Substitutions in a nanobody against a DUF177 domain-containing protein, one mutant at a time

The target is a DUF177 domain-containing protein from a Tissierellia bacterium.

Target sequence: MKKLISALQFQNSVEFDENYLLDLGGEGEDKAHIWGRLSREGQEYVLDYEGDALLSSTCDRCLEACQCSIHVDYCEQLDEETMEMGLEEIARQEFILQRPLQILCSQDCKGLCIHCGANLNKGACNCEAPVDPRLEKLLTLIKD

Starting nanobody, with residues numbered sequentially from the first one shown: EVQLVESGGGLVQAGGSLRLSCVASGITVSKHILAWYRQPPGNERDWVATINGDRTYYADSVKGRFTVSRDNAKNTLYLQMNSLEPEDTATYYCWDFNDNIWGQGTLVTVSS

The predicted pose of the binder on its target:
Amino acid sequence: MKKLISALQFQNSVEFDENYLLDLGGEGEDKAHIWGRLSREGQEYVLDYEGDALLSSTCDRCLEACQCSIHVDYCEQLDEETMEMGLEEIARQEFILQRPLQILCSQDCKGLCIHCGANLNKGACNCEAPVDPRLEKLLTLIKD
Amino acid sequence: EVQLVESGGGLVQAGGSLRLSCVASGITVSKHILAWYRQPPGNERDWVATINGDRTYYADSVKGRFTVSRDNAKNTLYLQMNSLEPEDTATYYCWDFNDNIWGQGTLVTVSS
Repeated sequence: MKKLISALQFQNSVEFDENYLLDLGGEGEDKAHIWGRLSREGQEYVLDYEGDALLSSTCDRCLEACQCSIHVDYCEQLDEETMEMGLEEIARQEFILQRPLQILCSQDCKGLCIHCGANLNKGACNCEAPVDPRLEKLLTLIKD
Repeated sequence: EVQLVESGGGLVQAGGSLRLSCVASGITVSKHILAWYRQPPGNERDWVATINGDRTYYADSVKGRFTVSRDNAKNTLYLQMNSLEPEDTATYYCWDFNDNIWGQGTLVTVSS
């Protein structure tokens, strides 16, 4: 942040492109890339950036390890407290706020078979296994 | 192993156009976040464009002139550069964000 603020002594805005390893609450540090600008508008600073991060987690539908992409679009006037946090922490907090409620390996994840628990993304399940003989006998004894 | 190989650079006059290619192996380009960077002579590497799924993003200096795209059948990333200016002179690199892998670069020189 200080380097960007110093550059604003010579121009009205400064562009940046930064790569970070961030703790986004997943299974370790996650890669993030942000790009944007810091501008001075009178006595105020405006931070305007977008970014992508790859969150390492577990798919909520198929339970396989996966990476989830998070995109952020941030444009705010900065106060002194936020400026003191620095660009990396501002980005970390915004990526955390934009975490999806459901982490999926893909939007078309097929999940697990409700009968046998097989991962349907890896092929069809074999749910045609024979019924437990004790259950078959019970079913024949049950009247409507 | 992941490999990225750029091509299509060369000498072009201001106002001209070039199309850069980045052929990938070891990854599926449609499933990765990919980017173009450029390094002007004597300067640091600058971000140019990113493609993430169906979304594309551009540095302000190239917005409206450059277009990033991909061909999934050829596993290739492209950068279409139009209305080239001398300030676009640089070595252009493709970058795989997911694996942090760079290509070797292709030189673009824009003469006035």

The structures here are computer models, and every effect on binding comes from a calculation on them, not from a measurement at the bench.

1. The first mutant carries I33R, in CDR1. Computed for I33R: weaker binding to the target than the starting design, which is the reference at this point. In the reference, I33 packs against the target's L54. With arginine there, the model no longer settles on a placement it can trust, so there are no new contacts to read. A likely reason is that a long, charged side chain is a poor replacement for a greasy one next to a leucine. I33 stays.

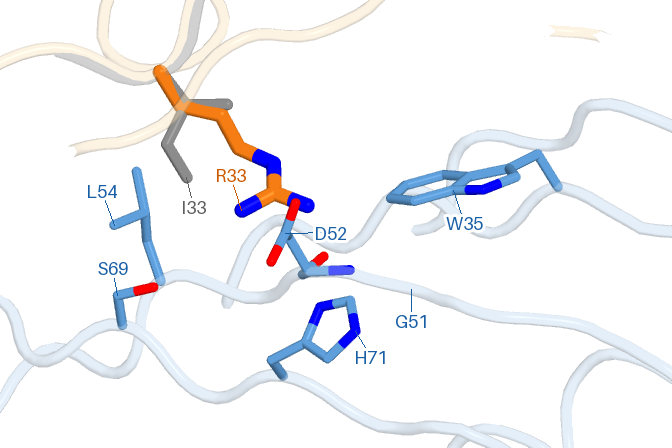
Close-up of I33R, laid onto the earlier design's pose, with the old side chain in gray, the new one in orange and target residues W35, G51, D52, L54, S69 and H71 in blue. In every panel, a dashed line is a polar contact in that particular model; the discussion ignores those that don't recur across predictions.

2. Next comes Y57M, at the end of CDR2. After Y57M, the binder is predicted to show a loss in affinity relative to the reference. Y57 packs on W35, E50 and H71 of the target and also hydrogen-bonds to H71. Methionine has neither a ring nor a hydroxyl, so it can't reproduce that mix of aromatic and polar contact, which may be why the modelled complex loses its definition. The reference keeps Y57.

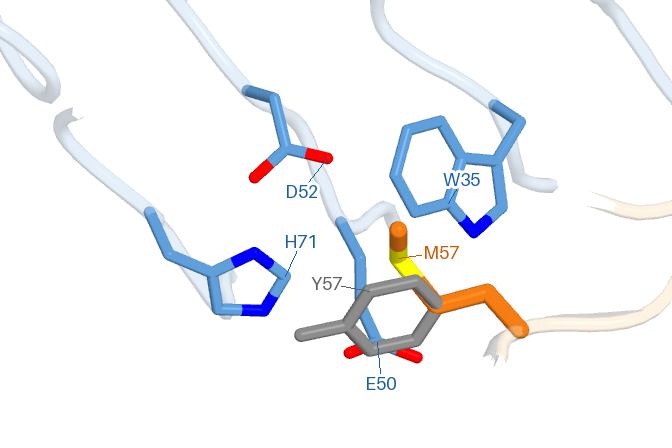
Close-up of Y57M, laid onto the earlier design's pose, with target residues W35, E50, D52 and H71.

3. This mutant has F97G, in CDR3. Following F97G, predicted binding to the target is reduced. F97 lies against four target residues in the reference: K31, A32, H33 and L54. Glycine has no side chain to cover any of them, and the model doesn't arrive at a dependable pose. The simplest inference is that too much buried surface goes missing at once. F97 is retained.

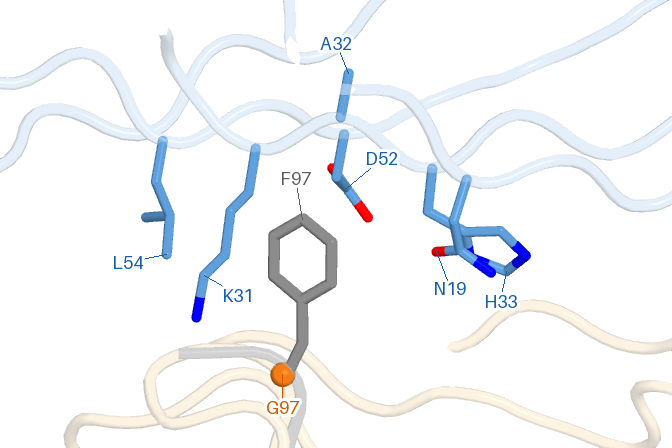
Close-up of F97G, laid onto the earlier design's pose, with target residues N19, K31, A32, H33, D52 and L54.

4. The substitution here is N52R, in CDR2. Predicted outcome of N52R: it destabilizes the complex with the target. N52 hydrogen-bonds to D52 and S69 of the target (note the shared number: N52 is the binder's, D52 the target's). On charge alone, arginine beside an aspartate looks reasonable, yet the model finds no placement it can stand behind. Arginine is much bulkier than asparagine, so a lack of room is one plausible explanation. The reference is still the starting design.

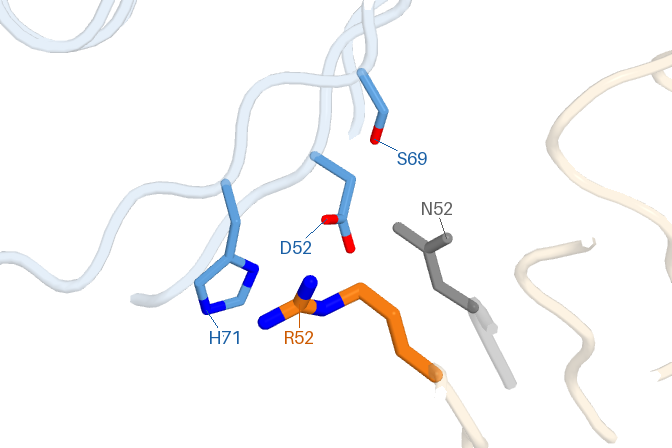
Close-up of N52R, with target residues D52, S69 and H71.

5. Now W95N, at the start of CDR3. After W95N, the modelled binder holds on to the target far more tightly than the reference does. The contacts don't explain this. W95 only grazes the target's N19, N95 makes no lasting contact at all, and the backbone hydrogen bond from the binder's N98 to the target's K31 disappears. So the calculation favors the change strongly, but the listed interactions give no reason for it. N95 is carried forward into the new reference.

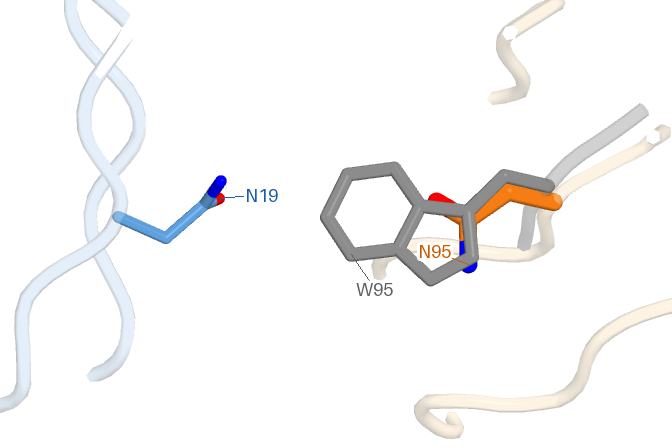
Close-up of W95N, with target residue N19.

6. On top of N95, this mutant adds R55K, in CDR2. With R55K in the binder, it is likely a better binder than the reference, by prediction. Again the contacts offer no clear cause: R55 has a marginal touch on the target's H71, and K55 has no stable contact. What can be said is that the swap keeps the positive charge and trades one long, flexible side chain for another. K55 joins N95 in the reference.

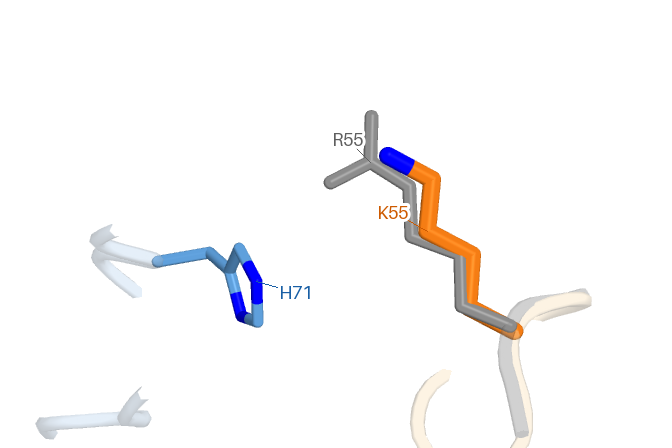
Close-up of R55K, with target residue H71.

7. N100T is the next substitution, back in CDR3. Computed for N100T: much weaker binding to the target. In the reference, N100 both hydrogen-bonds to and packs on the target's K31. Threonine is still polar, but it is smaller and lacks the amide group, so it may be unable to keep up the same contact with the lysine. The model gives no trustworthy pose for it. N100 stays in place.

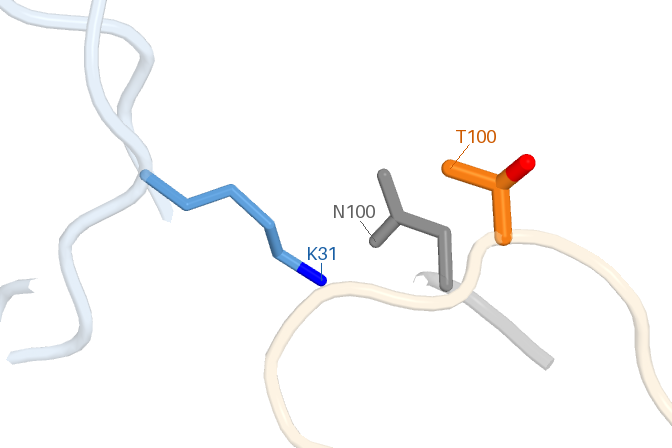
Close-up of N100T, laid onto the earlier design's pose, with target residue K31.

8. Position 52 in CDR2 is varied again, this time as N52I. After N52I, the binder is expected to show a large loss in affinity relative to the reference. N52 hydrogen-bonds to the target's D52 and S69, and an isoleucine side chain can't form hydrogen bonds at all. Leaving those two polar partners unsatisfied is a sensible explanation, though the model's uncertain pose means the new arrangement can't be inspected directly. N52 remains.

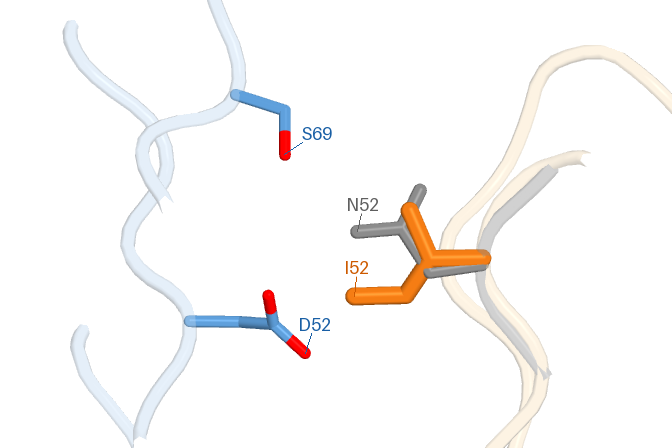
Close-up of N52I, laid onto the earlier design's pose, with target residues D52 and S69.

9. F97V revisits the CDR3 phenylalanine. Following F97V, predicted binding to the target is sharply reduced. F97 packs on K31, A32, H33 and L54 of the target, and its backbone hydrogen-bonds to K31. Valine is hydrophobic too, so greasiness alone seems not to be enough. It is smaller and has no aromatic ring, and it probably covers less of that four-residue surface. The modelled pose is not reliable, and F97 is kept.

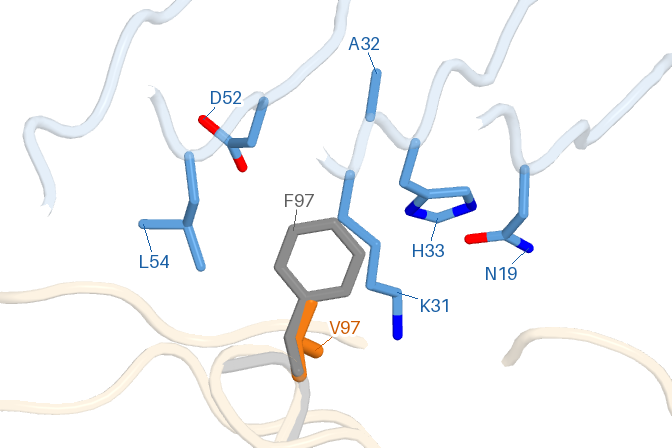
Close-up of F97V, laid onto the earlier design's pose, with target residues N19, K31, A32, H33, D52 and L54.

10. One residue along in CDR3, the substitution is N98Y. Predicted outcome of N98Y: it strongly destabilizes the complex with the target. N98 packs on the target's L54. A tyrosine could in principle do the same, but it is far larger than asparagine, and the likely problem is fitting it in where the smaller residue sits. No dependable pose comes out of the model. The reference keeps N98.

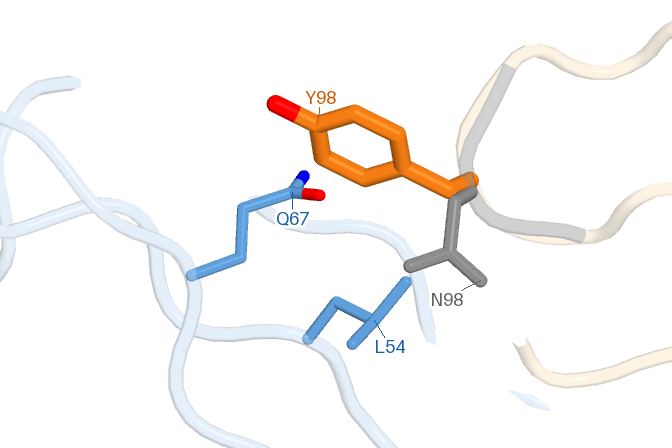
Close-up of N98Y, laid onto the earlier design's pose, with target residues L54 and Q67.

11. The CDR1 isoleucine gets a conservative change, I33V. After I33V, the modelled binder holds on to the target far more loosely than the reference does. I33 packs on D52 and L54 of the target, while V33 makes only faint contact with L54. Elsewhere, N98 gains a hydrogen bond to the target's Q67 and N100 loses its bond to K31. Valine is one carbon shorter, so a loss of packing is the natural inference, perhaps along with the lost hydrogen bond. I33 stays.

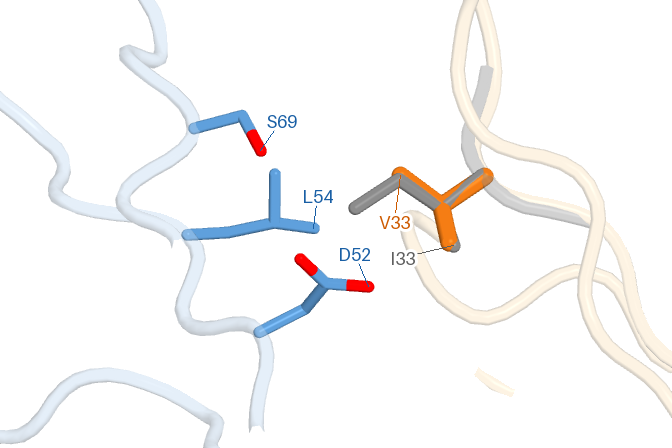
Close-up of I33V, with target residues D52, L54 and S69.

12. Y57L puts a leucine at the end of CDR2. With Y57L in the binder, it is likely a far poorer binder than the reference, by prediction. Y57 packs on the target's W35, E50 and H71. Leucine is bulky and greasy but has no polar group to offer the glutamate or the histidine, which may be its weakness here, as with methionine. The model can't place this complex with confidence. Y57 is still in the reference.

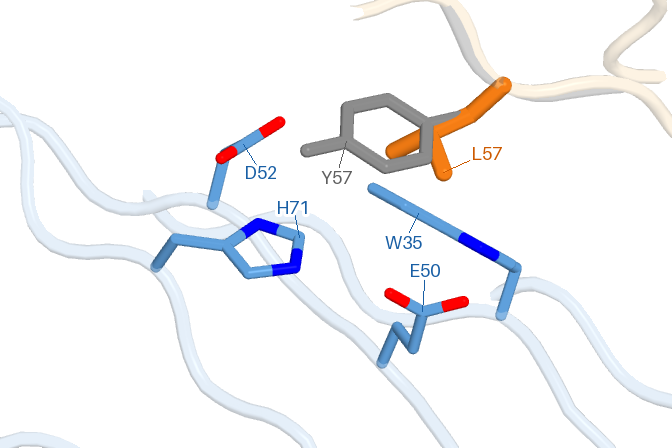
Close-up of Y57L, laid onto the earlier design's pose, with target residues W35, E50, D52 and H71.

13. N52L tries another hydrophobic residue at the CDR2 asparagine. Computed for N52L: much weaker binding to the target. The bonds at stake are again those from N52 to the target's D52 and S69. Leucine is close to asparagine in size but can't hydrogen-bond through its side chain, so missing polarity is a more natural suspect than missing bulk. The pose is once more too uncertain to read. N52 stays.

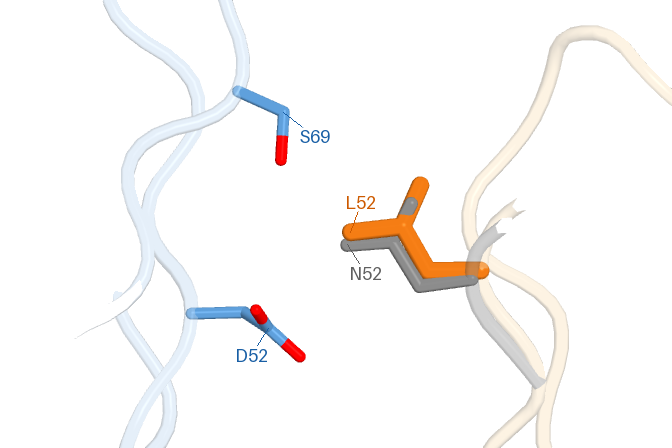
Close-up of N52L, laid onto the earlier design's pose, with target residues D52 and S69.

14. Y57G strips position 57 back to a bare glycine. After Y57G, the binder is predicted to show a gain in affinity over the reference. On paper it gives up a lot: contact with E50 and H71 goes, and only a light touch on W35 is left. N52 also loses its bond to the target's S69, and N100 its bond to K31. In return, N52 packs on the target's D52 and K55 packs on H71. One tentative reading is that removing the bulky ring lets K55 take over at H71. The contacts alone wouldn't have forecast a gain. G57 is carried forward with N95 and K55.

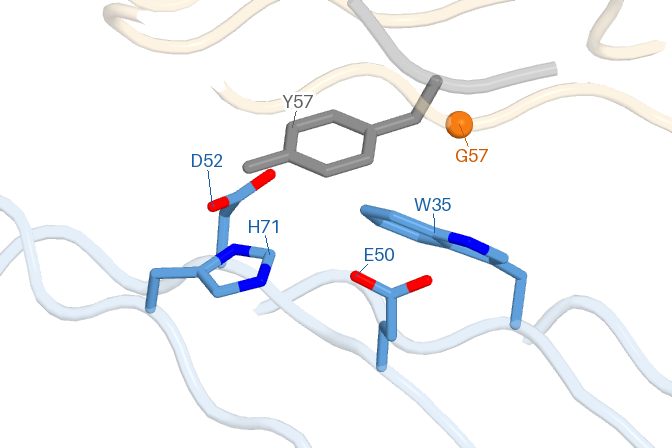
Close-up of Y57G, with target residues W35, E50, D52 and H71.

15. Starting from that glycine, the next mutant is G57D. Following G57D, predicted binding to the target is greatly reduced. G57 barely meets W35 in the reference, so little direct contact is at risk. An aspartate, however, brings a negative charge to a spot where the earlier tyrosine reached the target's E50, and repulsion between like charges is a fair guess. The model offers no firm pose to confirm it. G57 stays.

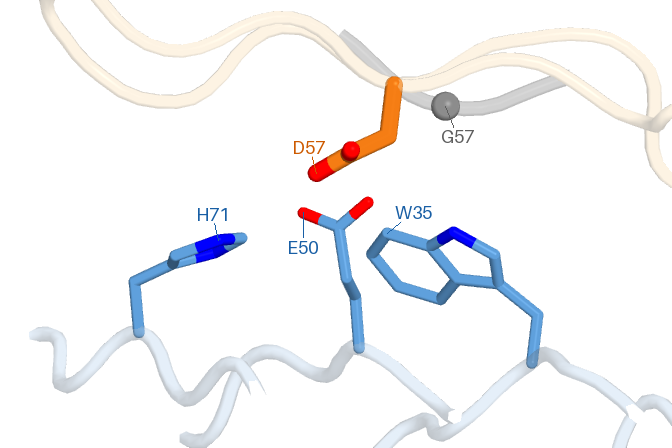
Close-up of G57D, with target residues W35, E50 and H71.

16. K55I replaces the CDR2 lysine. Predicted outcome of K55I: it strongly destabilizes the complex with the target. K55 packs on the target's H71 in the reference. I55 instead lies against F10, because the whole binder is modelled in a different pose. Isoleucine drops the positive charge and prefers greasy company, which might help explain the move toward a phenylalanine. K55 is kept.

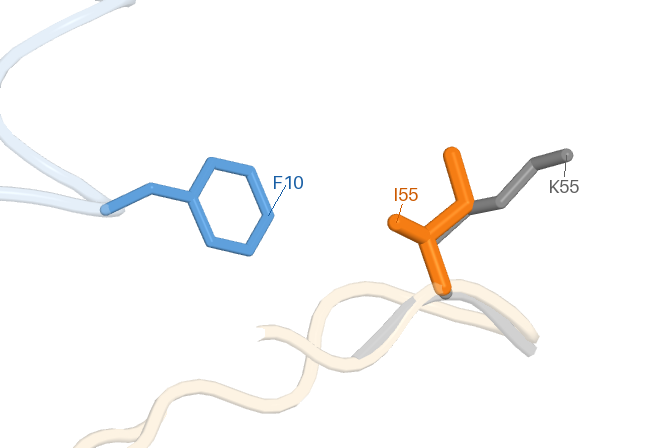
Close-up of K55I, with the old binder laid onto the new pose and target residue F10.

17. In CDR3, the substitution is N98E. After N98E, the modelled binder holds on to the target far more loosely than the reference does. N98 packs on the target's L54, whereas E98 has no lasting contact with the target, and the binder sits in a different pose. A charged carboxylate gains little from lying against a leucine, so it is plausible that the original arrangement stops being favorable. N98 remains.

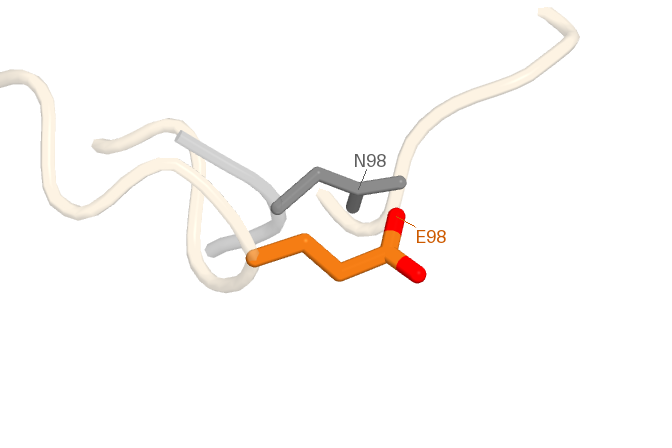
Close-up of N98E, with the old binder laid onto the new pose and no target residue close enough to be drawn.

18. N52L comes up again, now in the background that has K55 and G57. With N52L in the binder, it is likely a far poorer binder than the reference, by prediction. N52 here hydrogen-bonds to and packs on the target's D52. Leucine can't supply that bond, and a greasy side chain beside an aspartate is a poor match. The model doesn't commit to a pose. N52 stays in this background too.

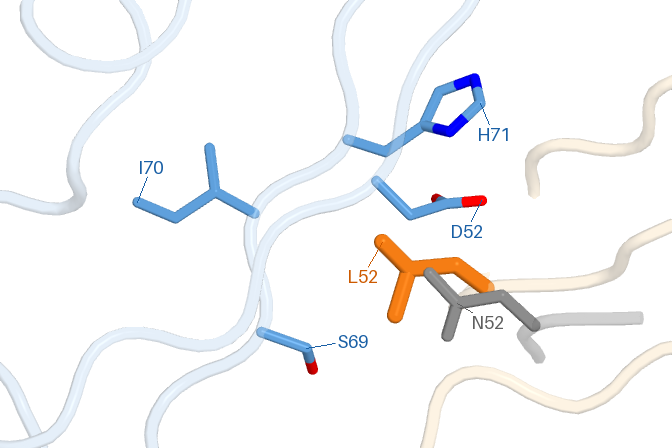
Close-up of N52L, with target residues D52, S69, I70 and H71.

The overall best design is therefore the starting nanobody plus W95N, R55K and Y57G. It is predicted to bind far better than the start, and its modelled interface is a confident one.

Final sequence: EVQLVESGGGLVQAGGSLRLSCVASGITVSKHILAWYRQPPGNERDWVATINGDKTGYADSVKGRFTVSRDNAKNTLYLQMNSLEPEDTATYYCNDFNDNIWGQGTLVTVSS

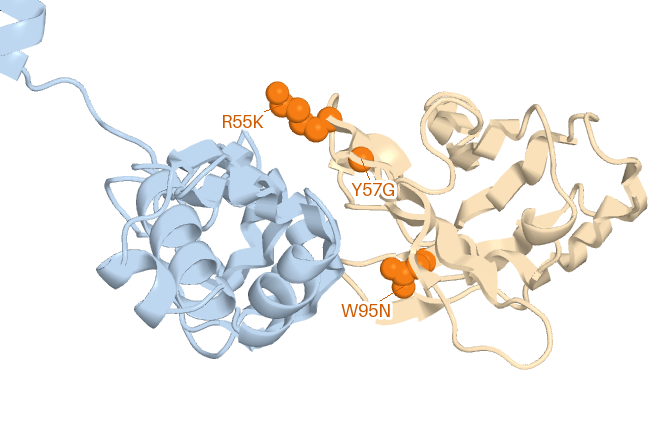
The whole final complex, with the target in pale blue, the binder in pale orange and the side chains that differ from the start as orange spheres.

What does this target want from a binder? The predictions favor a greasy center with polar, well-fitted neighbors. In CDR3, position 97 wants a large aromatic: phenylalanine covers K31, A32, H33 and L54 of the target, and neither glycine nor valine replaces it. In CDR1, position 33 wants a full-sized isoleucine against L54, since valine falls short and arginine fares badly as well.

Around that center, position 52 wants asparagine, which can hydrogen-bond to the target's D52. Isoleucine, leucine and the bulky arginine all lose out. Position 98 wants something compact and uncharged beside L54, as both tyrosine and glutamate fail. Position 100 seems to want asparagine near K31 while Y57 is present, but only threonine was tried, and that hydrogen bond is gone from the final design.

Position 55 favors a positive charge, with lysine ahead of arginine and isoleucine well behind. Position 57 is less intuitive: tyrosine works, glycine is predicted to work better, and methionine, leucine and aspartate are all worse than the reference they were compared with. The gain from W95N is large but unexplained, so it is safer to treat it as a result than as a rule.

Two framework residues were never varied: W47, which packs on D17, H33 and W35, and D60, which forms a salt bridge with R37 despite sitting close to the like-charged E15. Both are worth leaving alone until tested. The main things to avoid are greasy residues facing the target's D52, added negative charge at positions 57 and 98, and trimming the side chains that cover L54.